Biochemist: What is the target, and where does the binder sit?

Structural biologist: It is pyridoxamine 5-phosphate oxidase from Actinomycetes. The site is a patch of beta strands with neighbouring loops and helical segments, and a 75-residue minibinder lies against it. All the structures and effects here are computed predictions, untested by experiment.

Biochemist: Here is the target sequence: MQKENVRKLREVLQTLDTVMLTTVDDKYHLVSRPMAVRLADFDGVVRLFAPTDARCVAHIAARAWVNVAYTSPAVSVSLAGLATLVTDHQRVARYWHDGFKPWSAGPTAATLIEISVFEGRSWTVSEPAQQVARRAG

And the starting binder, our first baseline: NDFIDRVIRKLLEHLIRKFRRRGDPELERIAQEMLQAHRNDDEADFRRAFEEFKKAAKGIRELEMDIAFLERQLQ

Co-folded model of the target and the binder:
Amino acid sequence: MQKENVRKLREVLQTLDTVMLTTVDDKYHLVSRPMAVRLADFDGVVRLFAPTDARCVAHIAARAWVNVAYTSPAVSVSLAGLATLVTDHQRVARYWHDGFKPWSAGPTAATLIEISVFEGRSWTVSEPAQQVARRAG
Amino acid sequence: NDFIDRVIRKLLEHLIRKFRRRGDPELERIAQEMLQAHRNDDEADFRRAFEEFKKAAKGIRELEMDIAFLERQLQ
């Protein structure tokens, strides 16, 4: 993955409050829901919180491939990745902040979803799509 | 690529846990061999183990996306 593309993606991601998470359900359908996000220091991992009993947590436990998407008039983002479910309280609390309260009763009732990105794209008004997290051929 | 290498490791760790939980020792062993080859940066051993994995996983729909991802990384 190119450093310049990661830097541009990081700049876009750090401004986002909410993204759409797409998971594969038990009928192999792609389903999406809004998720609160904090991406101040994007390092190739997107971190999201969900209630531990949320359907998306069960989806990821069975099939871990996911997409994270965002769109606005100025910028759009699509991130393909592999989700890992984290329930360790210390790790959950490390990344928790009050902005996640509407999505969960608190860090002890939440699962941290860590999405290791393997491919990311962004589109801006003034430039064509940018490729991120691609294996060099 | 550090991002792709991380995803491969996370995928194999996920598969090992899934096969252990479901009691599939053949697929668990092969996934462990792939993970070890990946950690050792041993492409030849990884490819050998991956061919074995594809044979053992033949017809298992749940593993098709995992196999497709790994196949792409070796092409």

What touches what?

Structural biologist: From the binder's first helix, Phe3, Ile4, Arg6, Val7 and Leu11 meet a surface that includes the target's Gly44, Val45, Trp65, Leu82, Ser116 and Phe118. From its fourth helix, Met65, Asp66 and Phe69 gather around target Trp65, while Arg61 reaches target Tyr28.

Biochemist: What happens with Phe3 to Met in the binder?

Structural biologist: Predicted affinity rises, and this mutant becomes the baseline. The phenylalanine rests against the target's Met1, Val6 and Gly44, whereas the methionine in this model keeps only Met1. Elsewhere, binder Arg21 gains a hydrogen bond to the backbone of target Ala61, and binder Glu62 meets target Ala62 and Arg63. A flexible side chain may let the binder settle better, though the local contacts alone don't explain the gain.

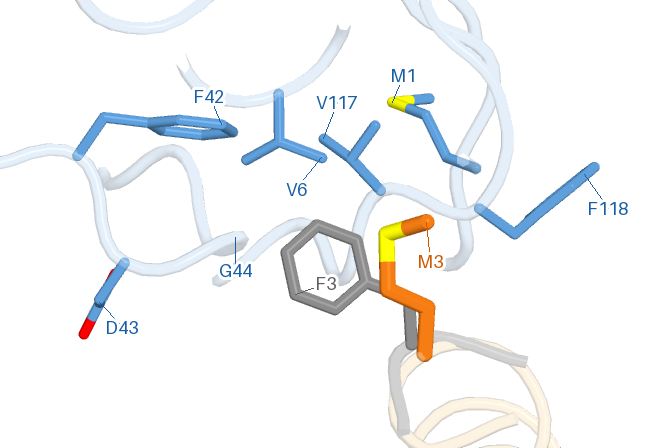
Phe3 to Met near target Met1, Val6, Gly44 and Val117, with the old side chain gray, the new one orange and the target's residues blue. Throughout, dashed lines are the polar contacts of just the one model drawn; the text goes by what most predictions agree on, which may be fewer bonds.

Biochemist: And His14 to Arg, in the same helix?

Structural biologist: Predicted affinity increases, so Arg14 joins Met3 in the baseline. Histidine lies against the target's Ala61 and Ala64. Arginine keeps Ala64 and hydrogen-bonds to the backbone of Ala61 and Ala62, where its long reach and guanidinium group probably suit the carbonyl oxygens. Binder Lys18 and Arg21 give up their bonds to that stretch and binder Glu62 leaves Ala62, while Phe69 gains contact with target Phe118.

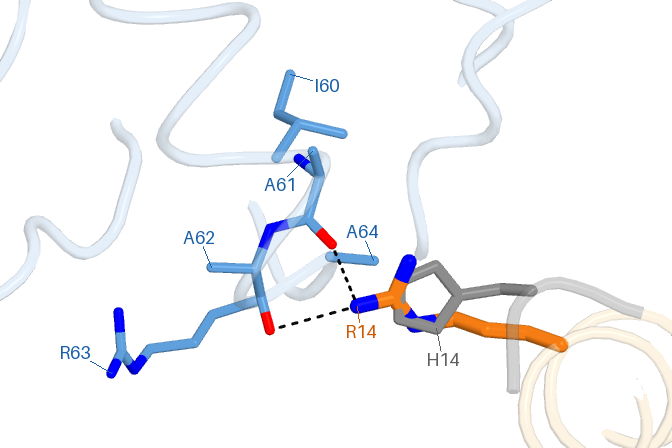
His14 to Arg beside target residues Ile60 through Ala64.

Biochemist: How does Arg61 to Lys fare, in the fourth helix?

Structural biologist: Predicted affinity is essentially unchanged, and the baseline keeps Arg61. By now the arginine only grazes target Tyr28. Lysine sits more closely against the ring, but exchanging one long, positive side chain for another seems to matter little here.

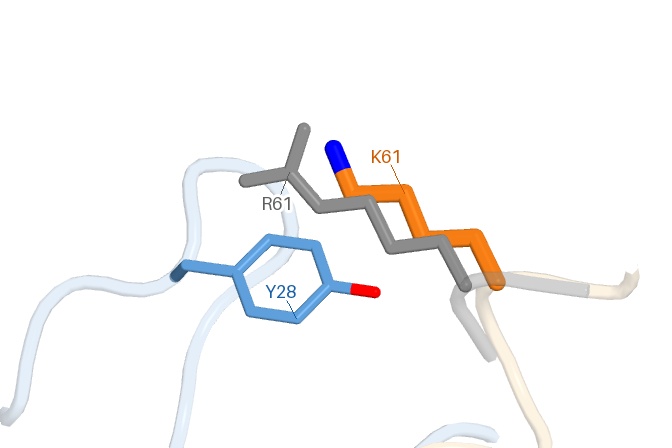
Arg61 to Lys next to target Tyr28.

Biochemist: What about Phe69 to Val?

Structural biologist: Predicted affinity falls sharply, so Phe69 stays. Its ring spans the target's Trp65 and Phe118, while valine reaches only Trp65. Both are hydrophobic, which suggests that this spot also needs the size to bridge those aromatic residues.

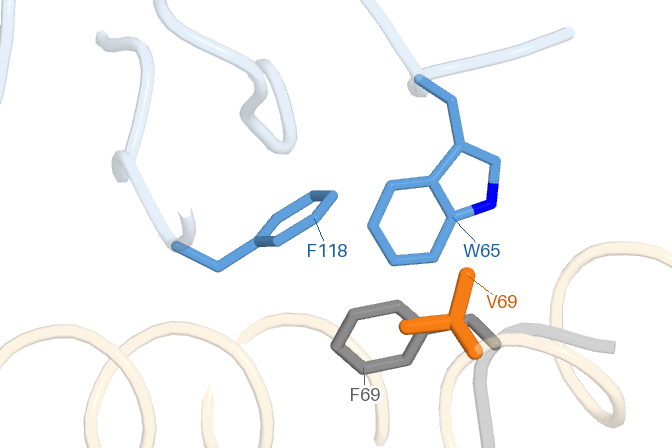
Phe69 to Val with target Trp65 and Phe118.

Biochemist: And Gln75 to Tyr, at the binder's C-terminus?

Structural biologist: Predicted affinity holds about level, and the substitution is not carried forward. Neither residue makes a lasting contact with the target. A backbone hydrogen bond appears between binder Arg61 and target Tyr28, with no evident benefit.

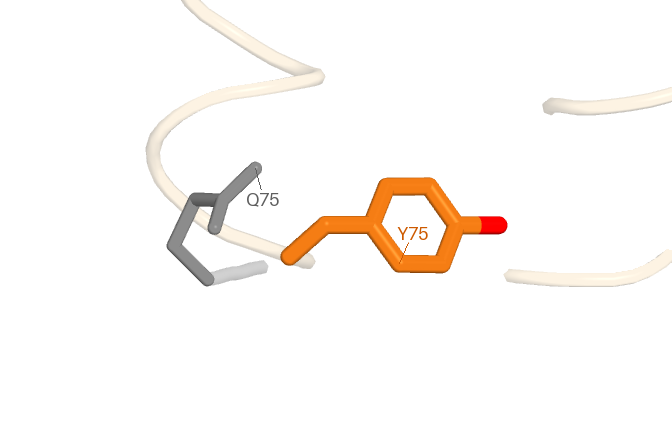
Gln75 to Tyr, with no target residue close enough to be drawn.

Biochemist: What does Val7 to Leu do, in the first helix?

Structural biologist: There is a large decrease in predicted affinity, and the baseline stands. Valine nestles among the target's Trp65, Leu82, Ser116 and Phe118. With leucine, the binder cannot be placed reliably, so I can't describe new contacts. The longer side chain may simply not fit.

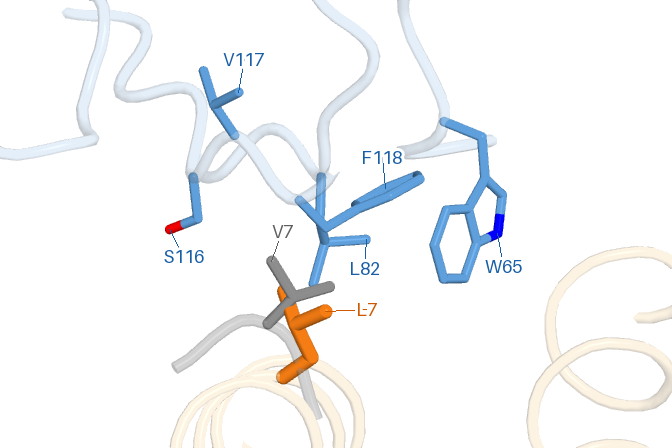
Val7 to Leu among target Trp65, Leu82, Ser116 and Phe118.

Biochemist: How about its neighbour, Arg6 to Leu?

Structural biologist: Predicted affinity falls, so we retain Arg6. The arginine hydrogen-bonds to the backbone of target Asp43 and lies along Val45 and Ser116. Leucine keeps only Ser116. It is shorter and its side chain cannot donate a hydrogen bond, which plausibly accounts for the loss.

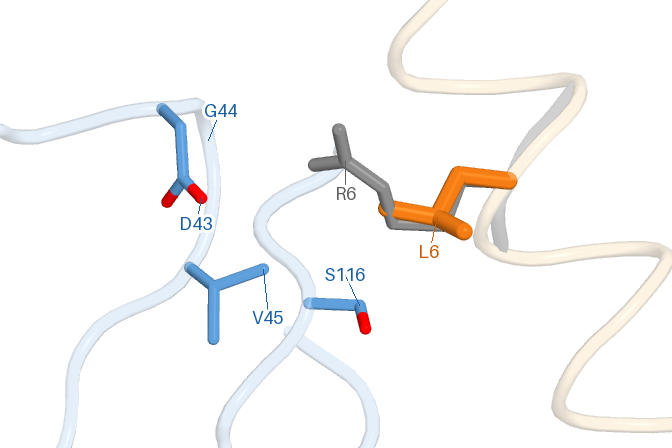
Arg6 to Leu near target Asp43, Gly44, Val45 and Ser116.

Biochemist: What comes of Asp66 to Trp, in the fourth helix?

Structural biologist: Predicted affinity decreases steeply, and Asp66 remains. The aspartate hydrogen-bonds to target Trp65, presumably accepting from the indole NH. The mutant yields no dependable model of the complex. Tryptophan removes the acceptor and adds considerable bulk, and either could be responsible.

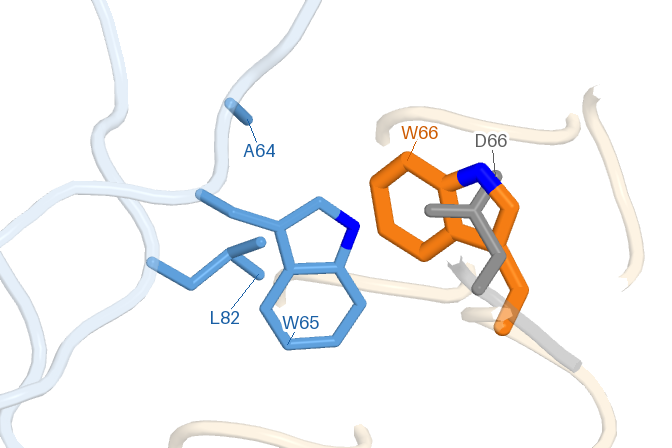
Asp66 to Trp beside target Ala64, Trp65 and Leu82.

Biochemist: And Val7 to Met?

Structural biologist: Again predicted affinity falls a long way, leaving valine in place. Its contacts with the target's Trp65, Leu82, Ser116 and Phe118 give way to an uncertain binding arrangement. Methionine is more flexible than leucine, but flexibility apparently cannot make up for its extra length.

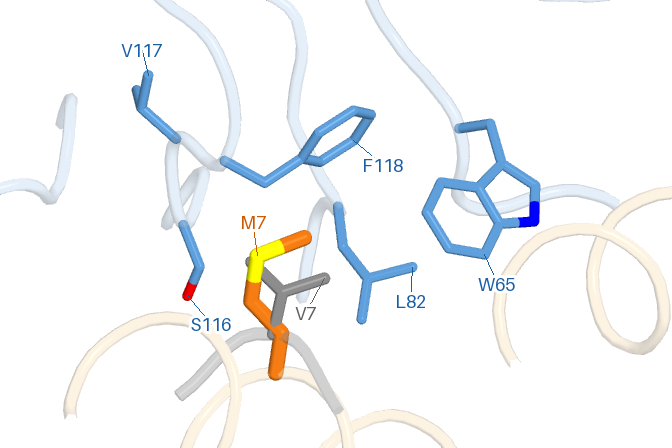
Val7 to Met among target Trp65, Leu82, Ser116 and Phe118.

Biochemist: What is the result of Lys10 to Gly?

Structural biologist: Predicted affinity decreases markedly, so the baseline keeps Lys10. The lysine only brushes the target's Leu82, Thr84 and Ser116, and glycine just skims Leu82. Such light contacts hardly explain so large an effect. Glycine is a poor helix former, so it may unsettle the first helix, which presents much of the interface.

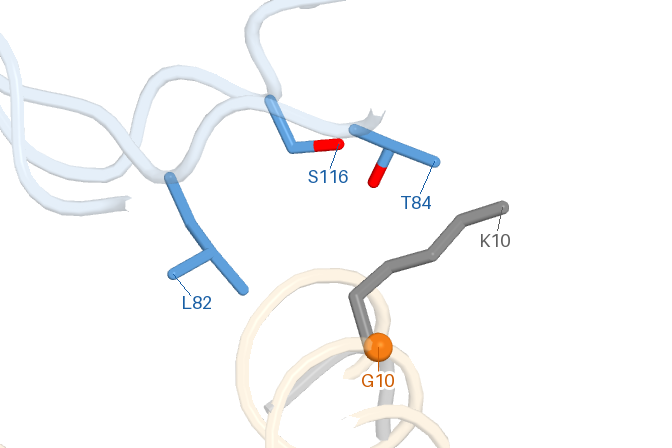
Lys10 to Gly near target Leu82, Thr84 and Ser116.

Biochemist: And Arg14 to Lys?

Structural biologist: Predicted affinity decreases, and Arg14 stays. Lysine still touches target Ala64 but loses the hydrogen bonds to the backbone of Ala61 and Ala62. Histidine lacks them too, so arginine's reach and spread of donors seem to count for more than positive charge alone.

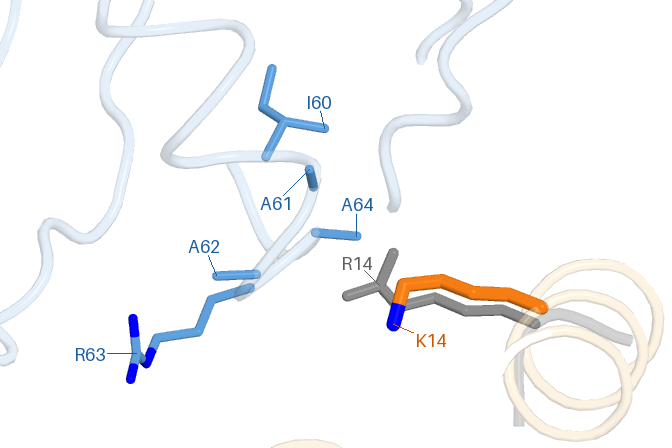
Arg14 to Lys beside target residues Ile60 through Ala64.

Biochemist: How does Val7 to Ile turn out?

Structural biologist: It brings a large fall in predicted affinity and is set aside. Isoleucine touches the same target residues as valine: Trp65, Leu82, Ser116 and Phe118. However, binder Arg6 comes away from target Val45 and Ser116, although binder Lys18 regains a hydrogen bond to the backbone of target Ala62. One extra carbon may be enough to shift the helix. Together with leucine and methionine, this suggests a space with no room beyond valine.

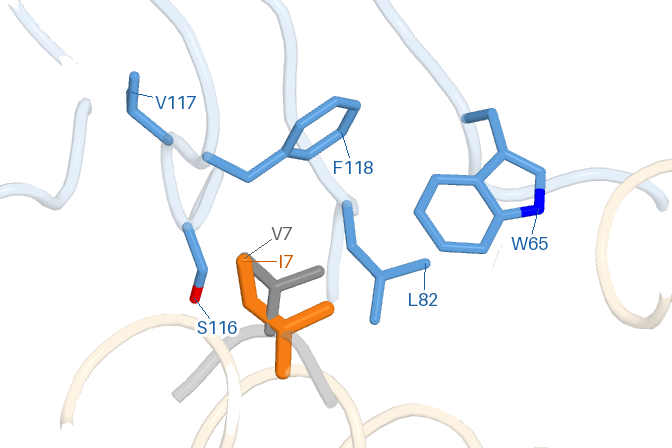
Val7 to Ile among target Trp65, Leu82, Ser116 and Phe118.

Biochemist: What about Glu62 to Tyr, in the fourth helix?

Structural biologist: Predicted affinity stays much the same, as does the baseline. Both glutamate and tyrosine make only glancing contact with target Tyr28, so the added ring appears to find little to stack against.

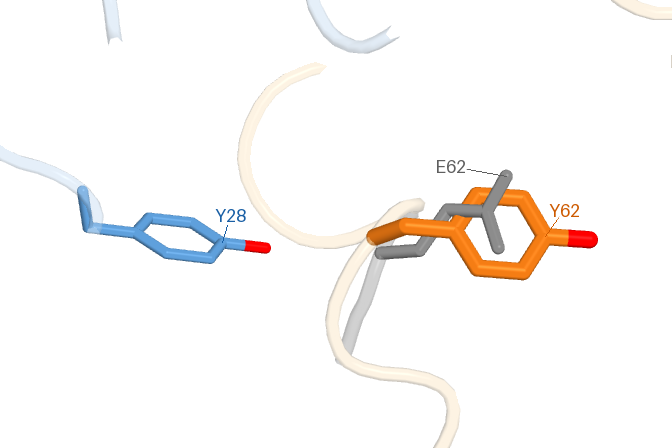
Glu62 to Tyr next to target Tyr28.

Biochemist: And Ile4 to Tyr, near the N-terminus?

Structural biologist: Predicted affinity falls, so Ile4 is kept. Isoleucine sits against target Phe118. Tyrosine preserves that contact and adds a hydrogen bond to target Glu119, so the contacts don't explain the decrease. Perhaps the ring fits less comfortably than a compact aliphatic group.

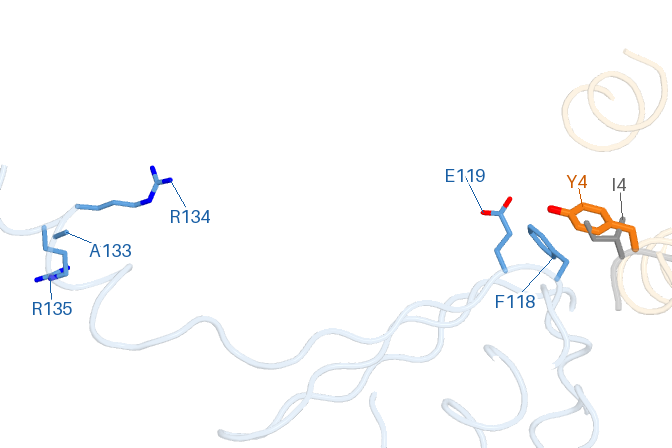
Ile4 to Tyr with target Phe118, Glu119 and Ala133 through Arg135.

Biochemist: What does Gln73 to Glu do?

Structural biologist: There is no appreciable change in predicted affinity, and the baseline retains Gln73. Near the end of the fourth helix, neither side chain engages the target consistently. Binder Met65 picks up contacts with target Val24 and Tyr28, to no clear advantage.

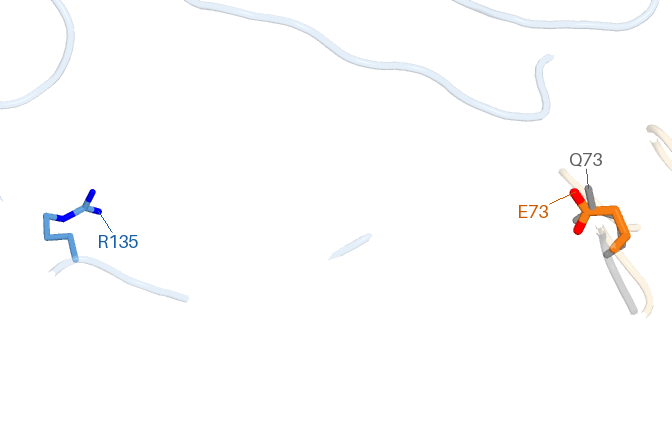
Gln73 to Glu near target Arg135.

Biochemist: How about Leu11 to Gln, in the first helix?

Structural biologist: Predicted affinity decreases, and Leu11 remains. Both side chains lie against target Trp65, so the difference is probably chemical. Leucine offers the indole a nonpolar surface, while glutamine brings an amide that gives up water without finding a hydrogen-bond partner on the target.

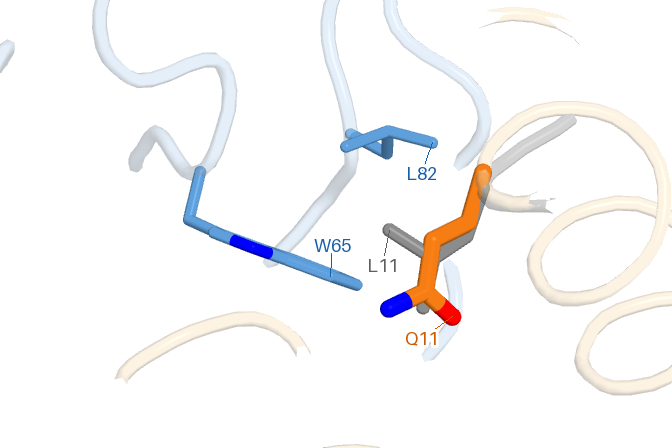
Leu11 to Gln beside target Trp65 and Leu82.

Biochemist: And Ile4 to Phe?

Structural biologist: Predicted affinity falls, leaving the baseline as it is. Phenylalanine keeps isoleucine's contact with target Phe118, but binder Met3 loses one it makes in the baseline, with target Val117. Since tyrosine is also unfavorable, the likely difficulty is the bulk or shape of the ring.

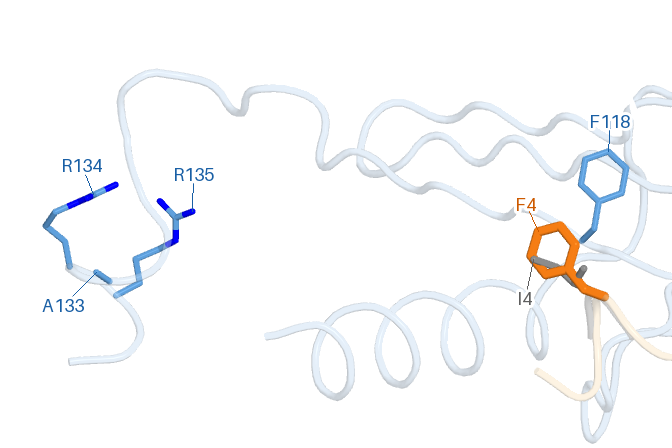
Ile4 to Phe with target Phe118 and Ala133 through Arg135.

Biochemist: Which design comes out best overall?

Structural biologist: The one carrying Phe3 to Met and His14 to Arg. Its predicted affinity is far above the starting binder's, and its interface is modelled with confidence, with Met3 now resting on target Gly44 and Val117.

Its sequence is: NDMIDRVIRKLLERLIRKFRRRGDPELERIAQEMLQAHRNDDEADFRRAFEEFKKAAKGIRELEMDIAFLERQLQ

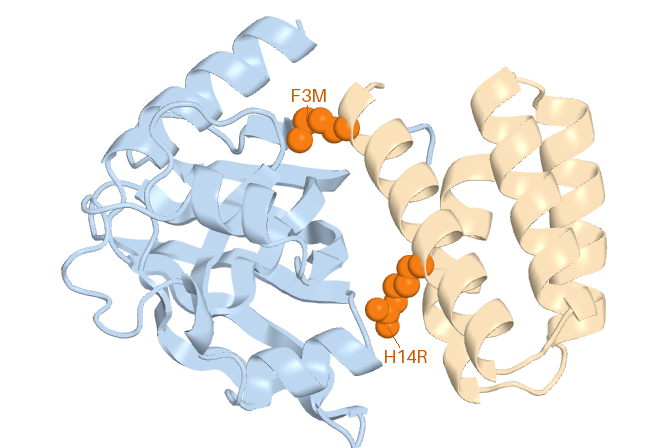
The whole final complex, with the target pale blue, the binder pale orange and the side chains that differ from the start as orange spheres.

Biochemist: So what does this target want from a binder?

Structural biologist: The predictions favor a close hydrophobic fit around the target's Trp65, Leu82 and Phe118. On the binder, that means a small valine at position 7, a large aromatic like Phe69, aliphatic side chains like Ile4 and Leu11, and methionine over phenylalanine at position 3. Around that core, they favor Arg6 and Arg14 hydrogen-bonding to the target's backbone, and Asp66 pairing with target Trp65.

They disfavor enlarging Val7, shrinking Phe69, putting rings at position 4 or tryptophan at 66, making position 11 polar, replacing either bonding arginine, and placing glycine at position 10 within the helix. The substitutions tried at binder positions 61, 62, 73 and 75 make little difference to predicted affinity.